Design review of a minibinder against an Acinetobacter molecular chaperone

The surface covered by the starting binder was mainly an exposed beta strand near the N terminus of an Acinetobacter molecular chaperone, along with nearby side chains. All structures and binding effects described here were predicted by computation, and none was measured.

Target sequence: MATDRESQFWINIQEIPPKPEVENTLQLAVRSKIKLFYRPKSVELELSDAVKQLRWYVEGNTLKLENKSPLFVTIGDLKLNNETQPVANMNHDMVAPFKTIDVLKNLPKNLSSISYTYINEYGGNTSMPAVALK

Starting binder, 75 residues: MKLAFEVELDGVPLDVPIDQDTPQRQLVPAPGEPVEPNPRVTPVELDDGRQALRVTVEEDGEIRAFLIWVEPADN

The two are predicted to dock like this:
Amino acid sequence: MATDRESQFWINIQEIPPKPEVENTLQLAVRSKIKLFYRPKSVELELSDAVKQLRWYVEGNTLKLENKSPLFVTIGDLKLNNETQPVANMNHDMVAPFKTIDVLKNLPKNLSSISYTYINEYGGNTSMPAVALK
Amino acid sequence: MKLAFEVELDGVPLDVPIDQDTPQRQLVPAPGEPVEPNPRVTPVELDDGRQALRVTVEEDGEIRAFLIWVEPADN
């Protein structure tokens, strides 16, 4: 387990179904996975400060997000240009420490800016200033 | 992302903040509250030898049972 960055674990929750009354009855075994992030004591950075270390850029037709921080960051809503509706589906919405992800592919022509939220420590959206894209 | 979920243990609801800034955070009430044994939460061994918790909850007169375990995410 790294000591210079957050690590991710999964909490698995799986229901134990009741015994069926009839043999060969279809039983659905639902497993839920919940993200658990472990932050070592040596990592003293707050999530709000980590978000300031994100770098958004376009490469070809792909919107990329580089995370220069030691924390995981999850994007909530992403809006293109001055649109009021968030994009319906992101390719990826979570960026690991010190990694880059492709957030959107096949971008519209004339993309000049984005606005976005990140998922704060209480599970809500926190708005960030708009980012001009080069 | 921090995710909190509610688990009722023996009729006591718990908000479990999955805290990214405290590696020793416990799944217990705040300090000073009594901690009682809970027969609805028992350790079990999965088929592959991993440890898990078996948690039972009562909802609308029905008993539901769950297995809960933790595993690392792929890096």

The binder's sixth strand paired with that target strand. Binder Ala65, Leu67, Trp69, Glu71 and Ala73 made backbone hydrogen bonds to target Ile16, Gln14, Asn12, Trp10 and Gln8, respectively. Salt bridges joined binder Arg64 to target Glu15 and binder Glu71 to target Lys33. Each mutant was built on the current lead, initially this design, and compared with it.

As for Trp69Thr/Glu71Ile, the binder ended up with worse predicted binding. The mutant could not be placed reliably on the target. Binder Trp69 had lain against target Asn12, Gln14 and Arg31, an area threonine is too small to cover, and isoleucine cannot form a salt bridge with target Lys33. Either loss could have been responsible.

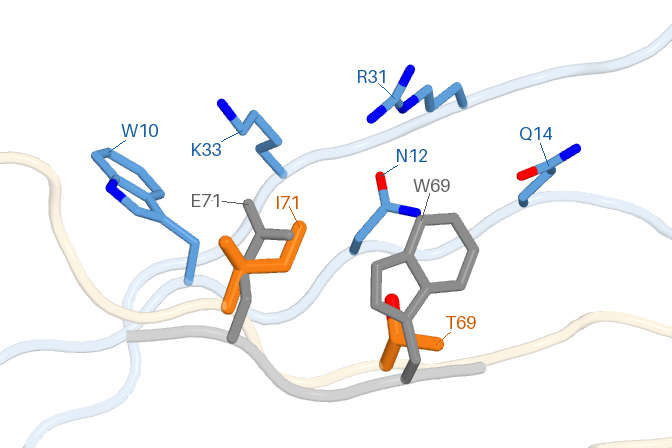
Trp69Thr/Glu71Ile near target Trp10, Asn12, Gln14, Arg31 and Lys33, with old side chains gray, new ones orange and target residues blue. These views use one predicted model apiece and draw its polar contacts as dashes; the discussion ignores those that don't recur across predictions.

From what the model said, Phe66Tyr/Glu71Arg likely diminished binding greatly. Again no trustworthy complex emerged. Binder Phe66 had rested on target Ile13, Gln14 and Glu15, and tyrosine added only a hydroxyl. Arginine put a positive charge where an acid had paired with target Lys33, so repulsion was a plausible, though untested, cause.

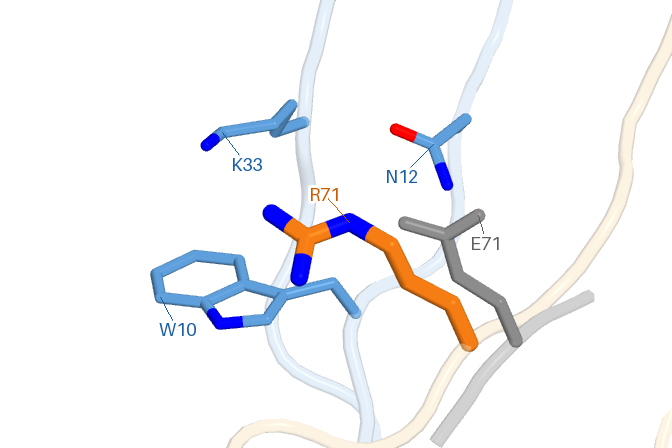
Glu71Arg with target Trp10, Asn12 and Lys33.

According to the structural model, Pro29Val/Ala30Tyr increased binding to the target. Neither original residue had held a consistent contact. The binder now sat differently, with its Val29 against target Leu36 and Tyr38 and backbone hydrogen bonds to target Phe37 and Arg39. Its Tyr30 lay along target Arg39 and hydrogen-bonded to it, while its Asp10 and Val12 reached target Met1 and its Leu14 reached target Tyr38. Valine favors strands and has the backbone NH that proline lacks, which may have allowed this second stretch of pairing. The pair was carried forward as the current lead.

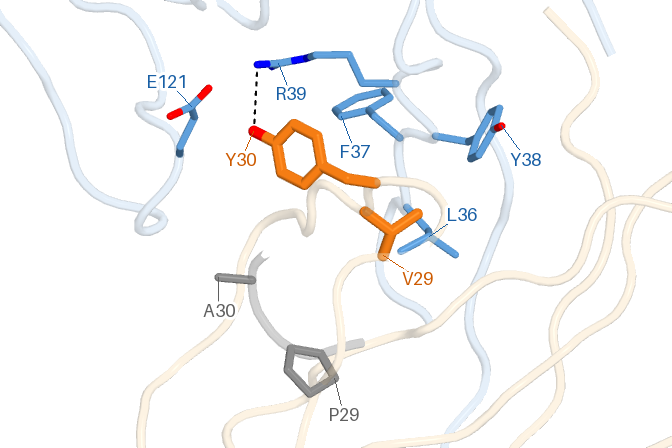
Pro29Val/Ala30Tyr with target Leu36, Phe37, Tyr38, Arg39 and Glu121, the old binder laid onto the new pose.

Owing to Val12Met/Leu14Val, the modelled complex strengthened. Binder Val12 had touched only target Met1, whereas the longer methionine also reached target Tyr38. Binder Val14 kept its predecessor's contact with that ring, and binder Leu9 gained target Leu36 and Tyr38. Better nonpolar packing here apparently outweighed the loss of binder Tyr30's hydrogen bond and binder Phe66's contact with target Gln14. Both replacements joined the current lead.

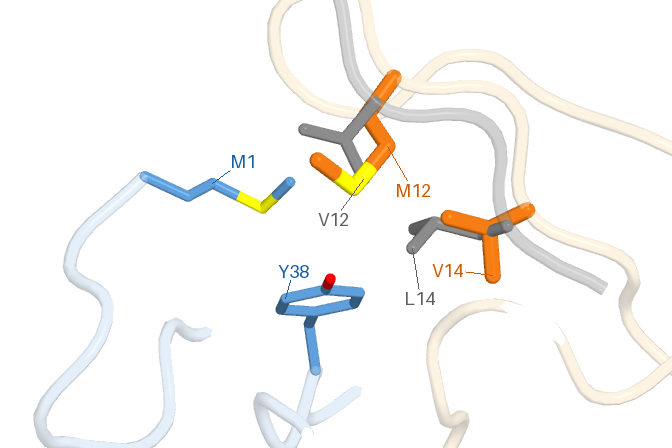
Val12Met/Leu14Val with target Met1 and Tyr38.

The Gln26Met/Phe66Tyr change hurt predicted binding, and the mutant was dropped. Binder Gln26 had fitted against target Phe37 and Ile119 and hydrogen-bonded to target Thr74. Methionine, lacking the amide, only grazed target Ile34, Lys35 and Phe37. Binder Tyr66 kept the contact with target Glu15 and traded Ile13 for Gln14, so the loss at position 26 looked the likelier cause.

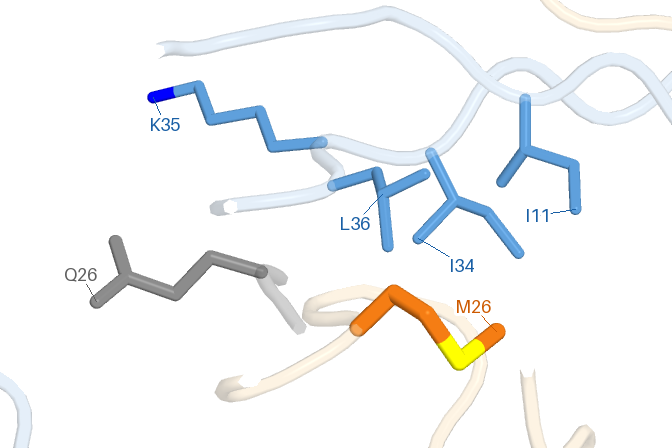
Gln26Met with target Ile11, Ile34, Lys35 and Leu36, the old binder laid onto the new pose.

Another change was made to the binder: Val16Ala/Leu27Ile. The predicted outcome for binding was a decline. Binder position 16 only brushed target Ile11 in either form. Binder Ile27 kept the backbone bonds to target Lys35 and Phe37 and the contact with Ile34, but lost leucine's contact with target Leu36. Branching closer to the backbone may have fitted less well, even though binder Ile18 gained target Ile11.

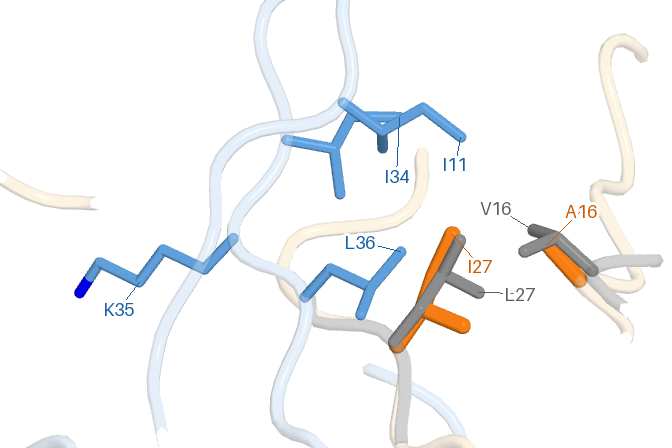
Val16Ala/Leu27Ile with target Ile11, Ile34, Lys35 and Leu36.

As for Tyr30Trp/Pro31Met, the binder ended up binding far worse in the prediction. Tryptophan scarcely met target Arg39, which tyrosine had lain against. Binder Pro31 had nestled against target Tyr38, Pro40 and Lys41, and methionine retained only Tyr38. Binder Leu9 also lost target Met1 and Leu36, and binder Phe5 lost target Ile11. A bulkier ring, a loop no longer stiffened by proline, or both may have unsettled this region.

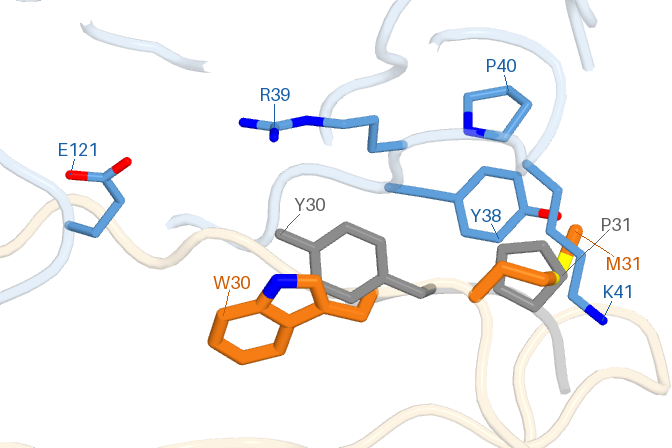
Tyr30Trp/Pro31Met with target Tyr38, Arg39, Pro40, Lys41 and Glu121.

From what the model said, Tyr30Phe/Gln51Pro likely had little effect on binding, so the current lead stayed. Phenylalanine rested against target Arg39 as tyrosine had, suggesting that the hydroxyl was dispensable. Binder position 51 had no lasting contact with the target in either form.

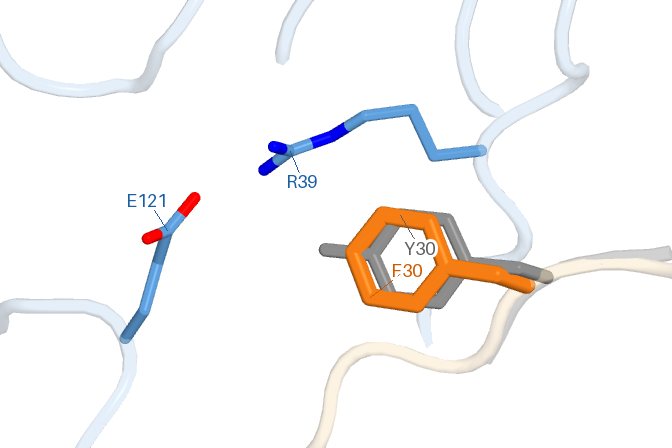
Tyr30Phe with target Arg39 and Glu121.

According to the structural model, Gln24Glu/Arg64Gln left binding essentially unaffected, and it was not adopted. Binder Glu24 sat more firmly against target Ile34 than glutamine had, while binder Gln64 gave up the salt bridge to target Glu15 and kept only a glancing contact. Either the bridge contributed little or the two effects cancelled.

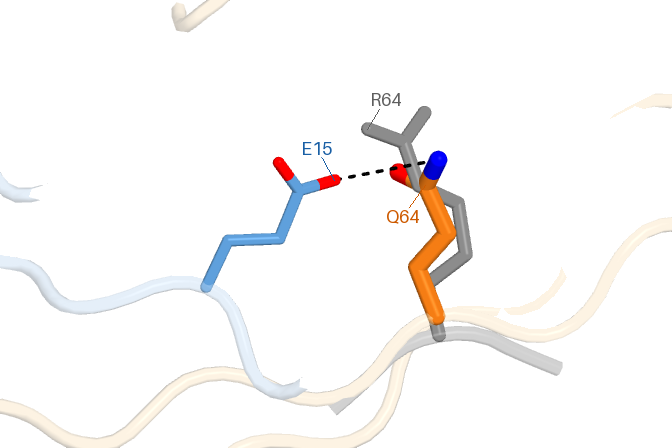
Arg64Gln with target Glu15.

Owing to Arg25Trp/Val29Tyr, the predicted complex weakened sharply. Binder Arg25 had leaned on target Ile119, whereas tryptophan merely skimmed target Ile34, Lys35 and Tyr122. Binder Tyr29 held on to target Phe37 and Tyr38 but lost valine's contact with Leu36 and its backbone bond to Arg39. Binder Leu9 and Met12 came away from target Met1, although binder Tyr30 regained its hydrogen bond. The ring at position 29 may have been too large for close strand pairing, but tryptophan could have shared the blame.

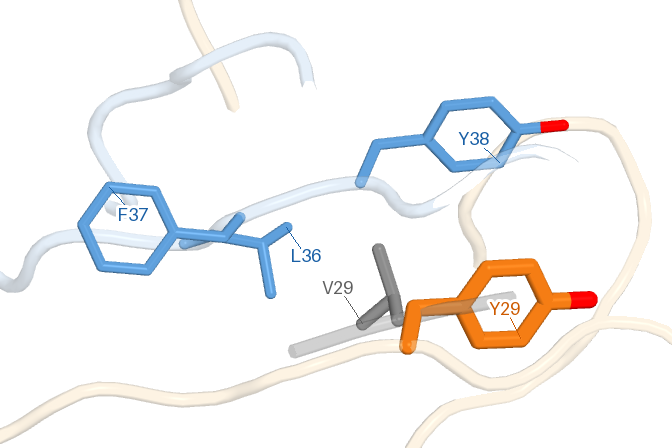
Val29Tyr with target Leu36, Phe37 and Tyr38.

The Tyr30Met/Arg64Met change was about neutral for predicted binding and was not kept. Binder Met30 still lay along target Arg39, so an aromatic ring did not seem necessary. Binder Met64 was only just in touch with target Glu15, and binder Ile68 lost target Ile13. This second tolerated removal of the salt bridge suggested that it mattered little.

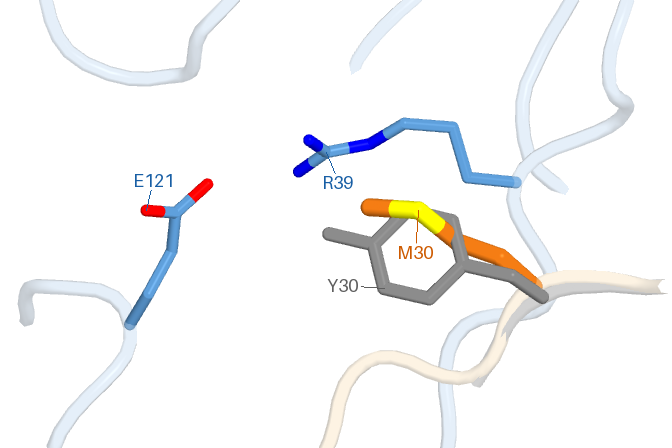
Tyr30Met with target Arg39 and Glu121.

The binder next received Arg25Thr/Phe66Tyr. The computed outcome for binding was no real change, and the current lead stood. Binder Thr25 exchanged arginine's contact with target Ile119 for a backbone bond to target Lys35. Binder Tyr66 kept target Glu15 but lost Ile13, and gains and losses elsewhere appeared to balance. Tolerance of Tyr66 here pointed toward its partners, Glu71Arg and Gln26Met, as the causes of the earlier declines.

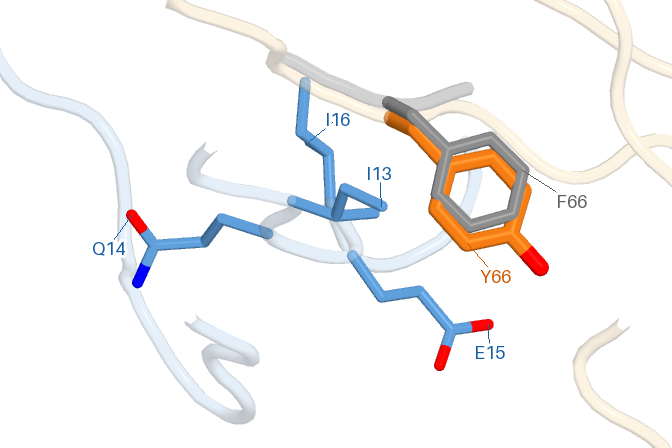
Phe66Tyr with target Ile13, Gln14, Glu15 and Ile16.

As for Ala65Val/Leu67Phe, the binder was predicted to bind about as well as before, and neither replacement was retained. Both positions stopped packing against target Ile16 but kept their backbone bonds, binder Val65 to target Ile16 and binder Phe67 to target Gln14. At this end of the strand, the pairing seemed to matter more than the side-chain fit.

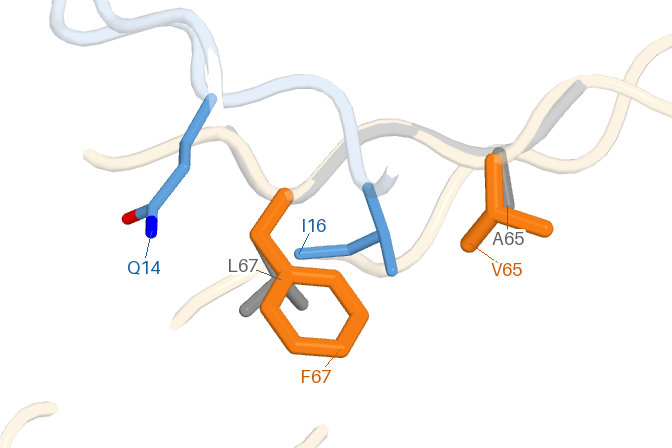
Ala65Val/Leu67Phe with target Gln14 and Ile16.

From what the model said, Ile18Ala/Val35Ile likely diminished binding. Binder Ile18 had touched target Ile13, which the short alanine no longer reached, and binder Met12 lost target Tyr38. Binder position 35 stayed off the interface. Lost hydrophobic contact was the simplest explanation, although an indirect effect of Ile35 remained possible.

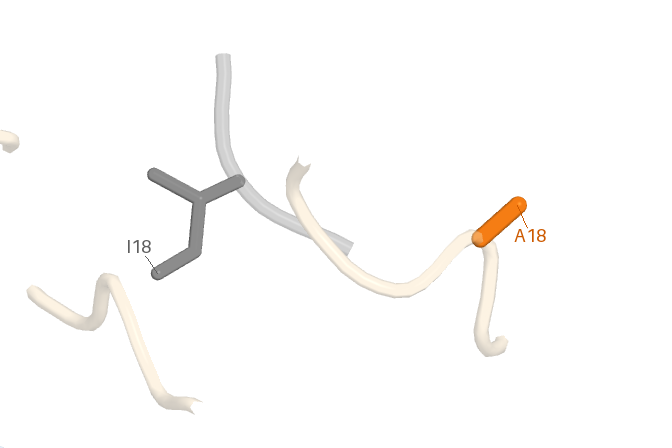
Ile18Ala, the old binder laid onto the new pose, with no target residue close enough to be drawn.

According to the structural model, Leu67Arg/Glu71Ala decreased binding to the target. Binder Arg67 preserved leucine's contacts and added a hydrogen bond to target Gln14. Binder Ala71 kept the backbone bond to target Trp10 but lost the salt bridge to Lys33. Nearby, binder Trp69 lost a hydrogen bond to target Asn12, and binder Val70 left target Ile11. Every mutant lacking Glu71 had fared worse, which implicated that salt bridge, though the acid was never replaced alone.

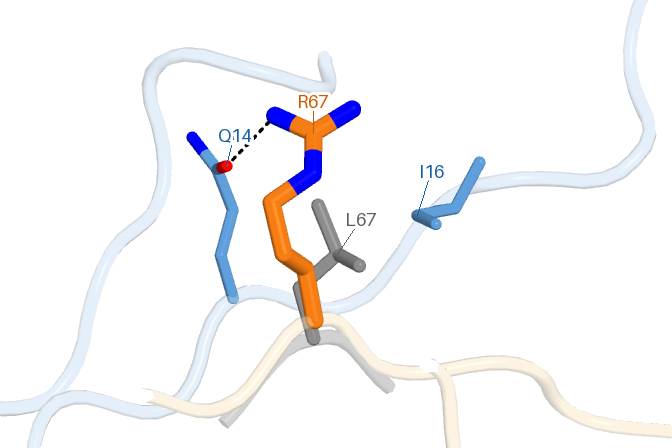
Leu67Arg with target Gln14 and Ile16.

Owing to Val7Met/Ile63Thr, the modelled complex strengthened, and this mutant became the current lead. Neither binder position contacted the target consistently before or after. Binder Tyr30 recovered its hydrogen bond to target Arg39, while binder Phe5 lost target Ile11. These small shifts did not clearly explain the gain.

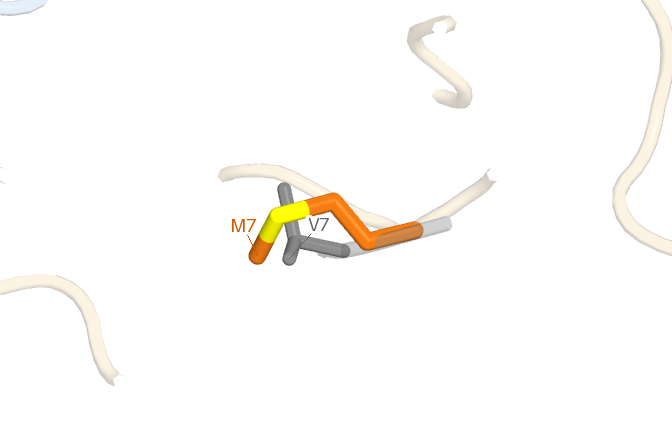
Val7Met, with no target residue close enough to be drawn.

That design was the best overall, combining Pro29Val/Ala30Tyr, Val12Met/Leu14Val and Val7Met/Ile63Thr. Its interface was modelled with confidence, and its predicted binding was far better than that of the starting design.

Final binder: MKLAFEMELDGMPVDVPIDQDTPQRQLVVYPGEPVEPNPRVTPVELDDGRQALRVTVEEDGETRAFLIWVEPADN

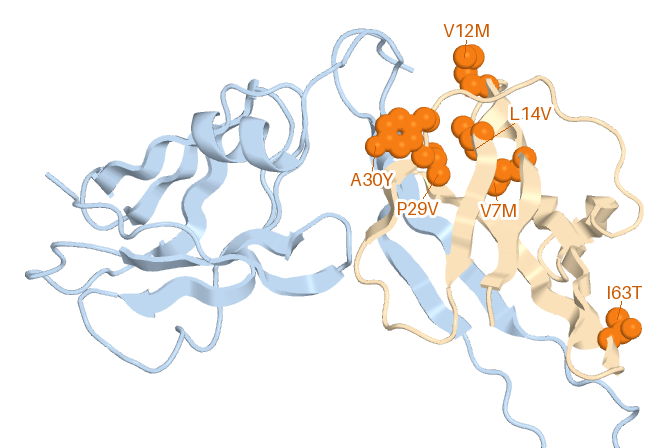
The whole final complex, with the target pale blue, the binder pale orange and side chains that differ from the start shown as orange spheres.

The predictions favored a binder that paired with two target strands, using binder positions 65 to 71 along target Trp10 to Ile16, and binder positions 27 to 29 along target Lys35 to Arg39. On the first, they favored an acid at binder position 71 facing target Lys33, and possibly the broad ring of Trp69. On the second, they favored Leu27 and a compact Val29 against target Leu36, flanked by the polar Gln26 and the rigid Pro31. Nonpolar binder side chains at positions 9, 12 and 14 covered target Tyr38, and binder Ile18 met target Ile13. Tyrosine, phenylalanine or methionine all served at binder position 30 beside target Arg39, and binder positions 64 to 67 allowed some variety.

Since replacements always came in pairs, the individual assignments remained inferences. With that caveat, the predictions argued against proline or a bulky ring at binder position 29, tryptophan at 30 combined with loss of Pro31, methionine at 26, shortening Ile18, and removing or reversing the charge at 71.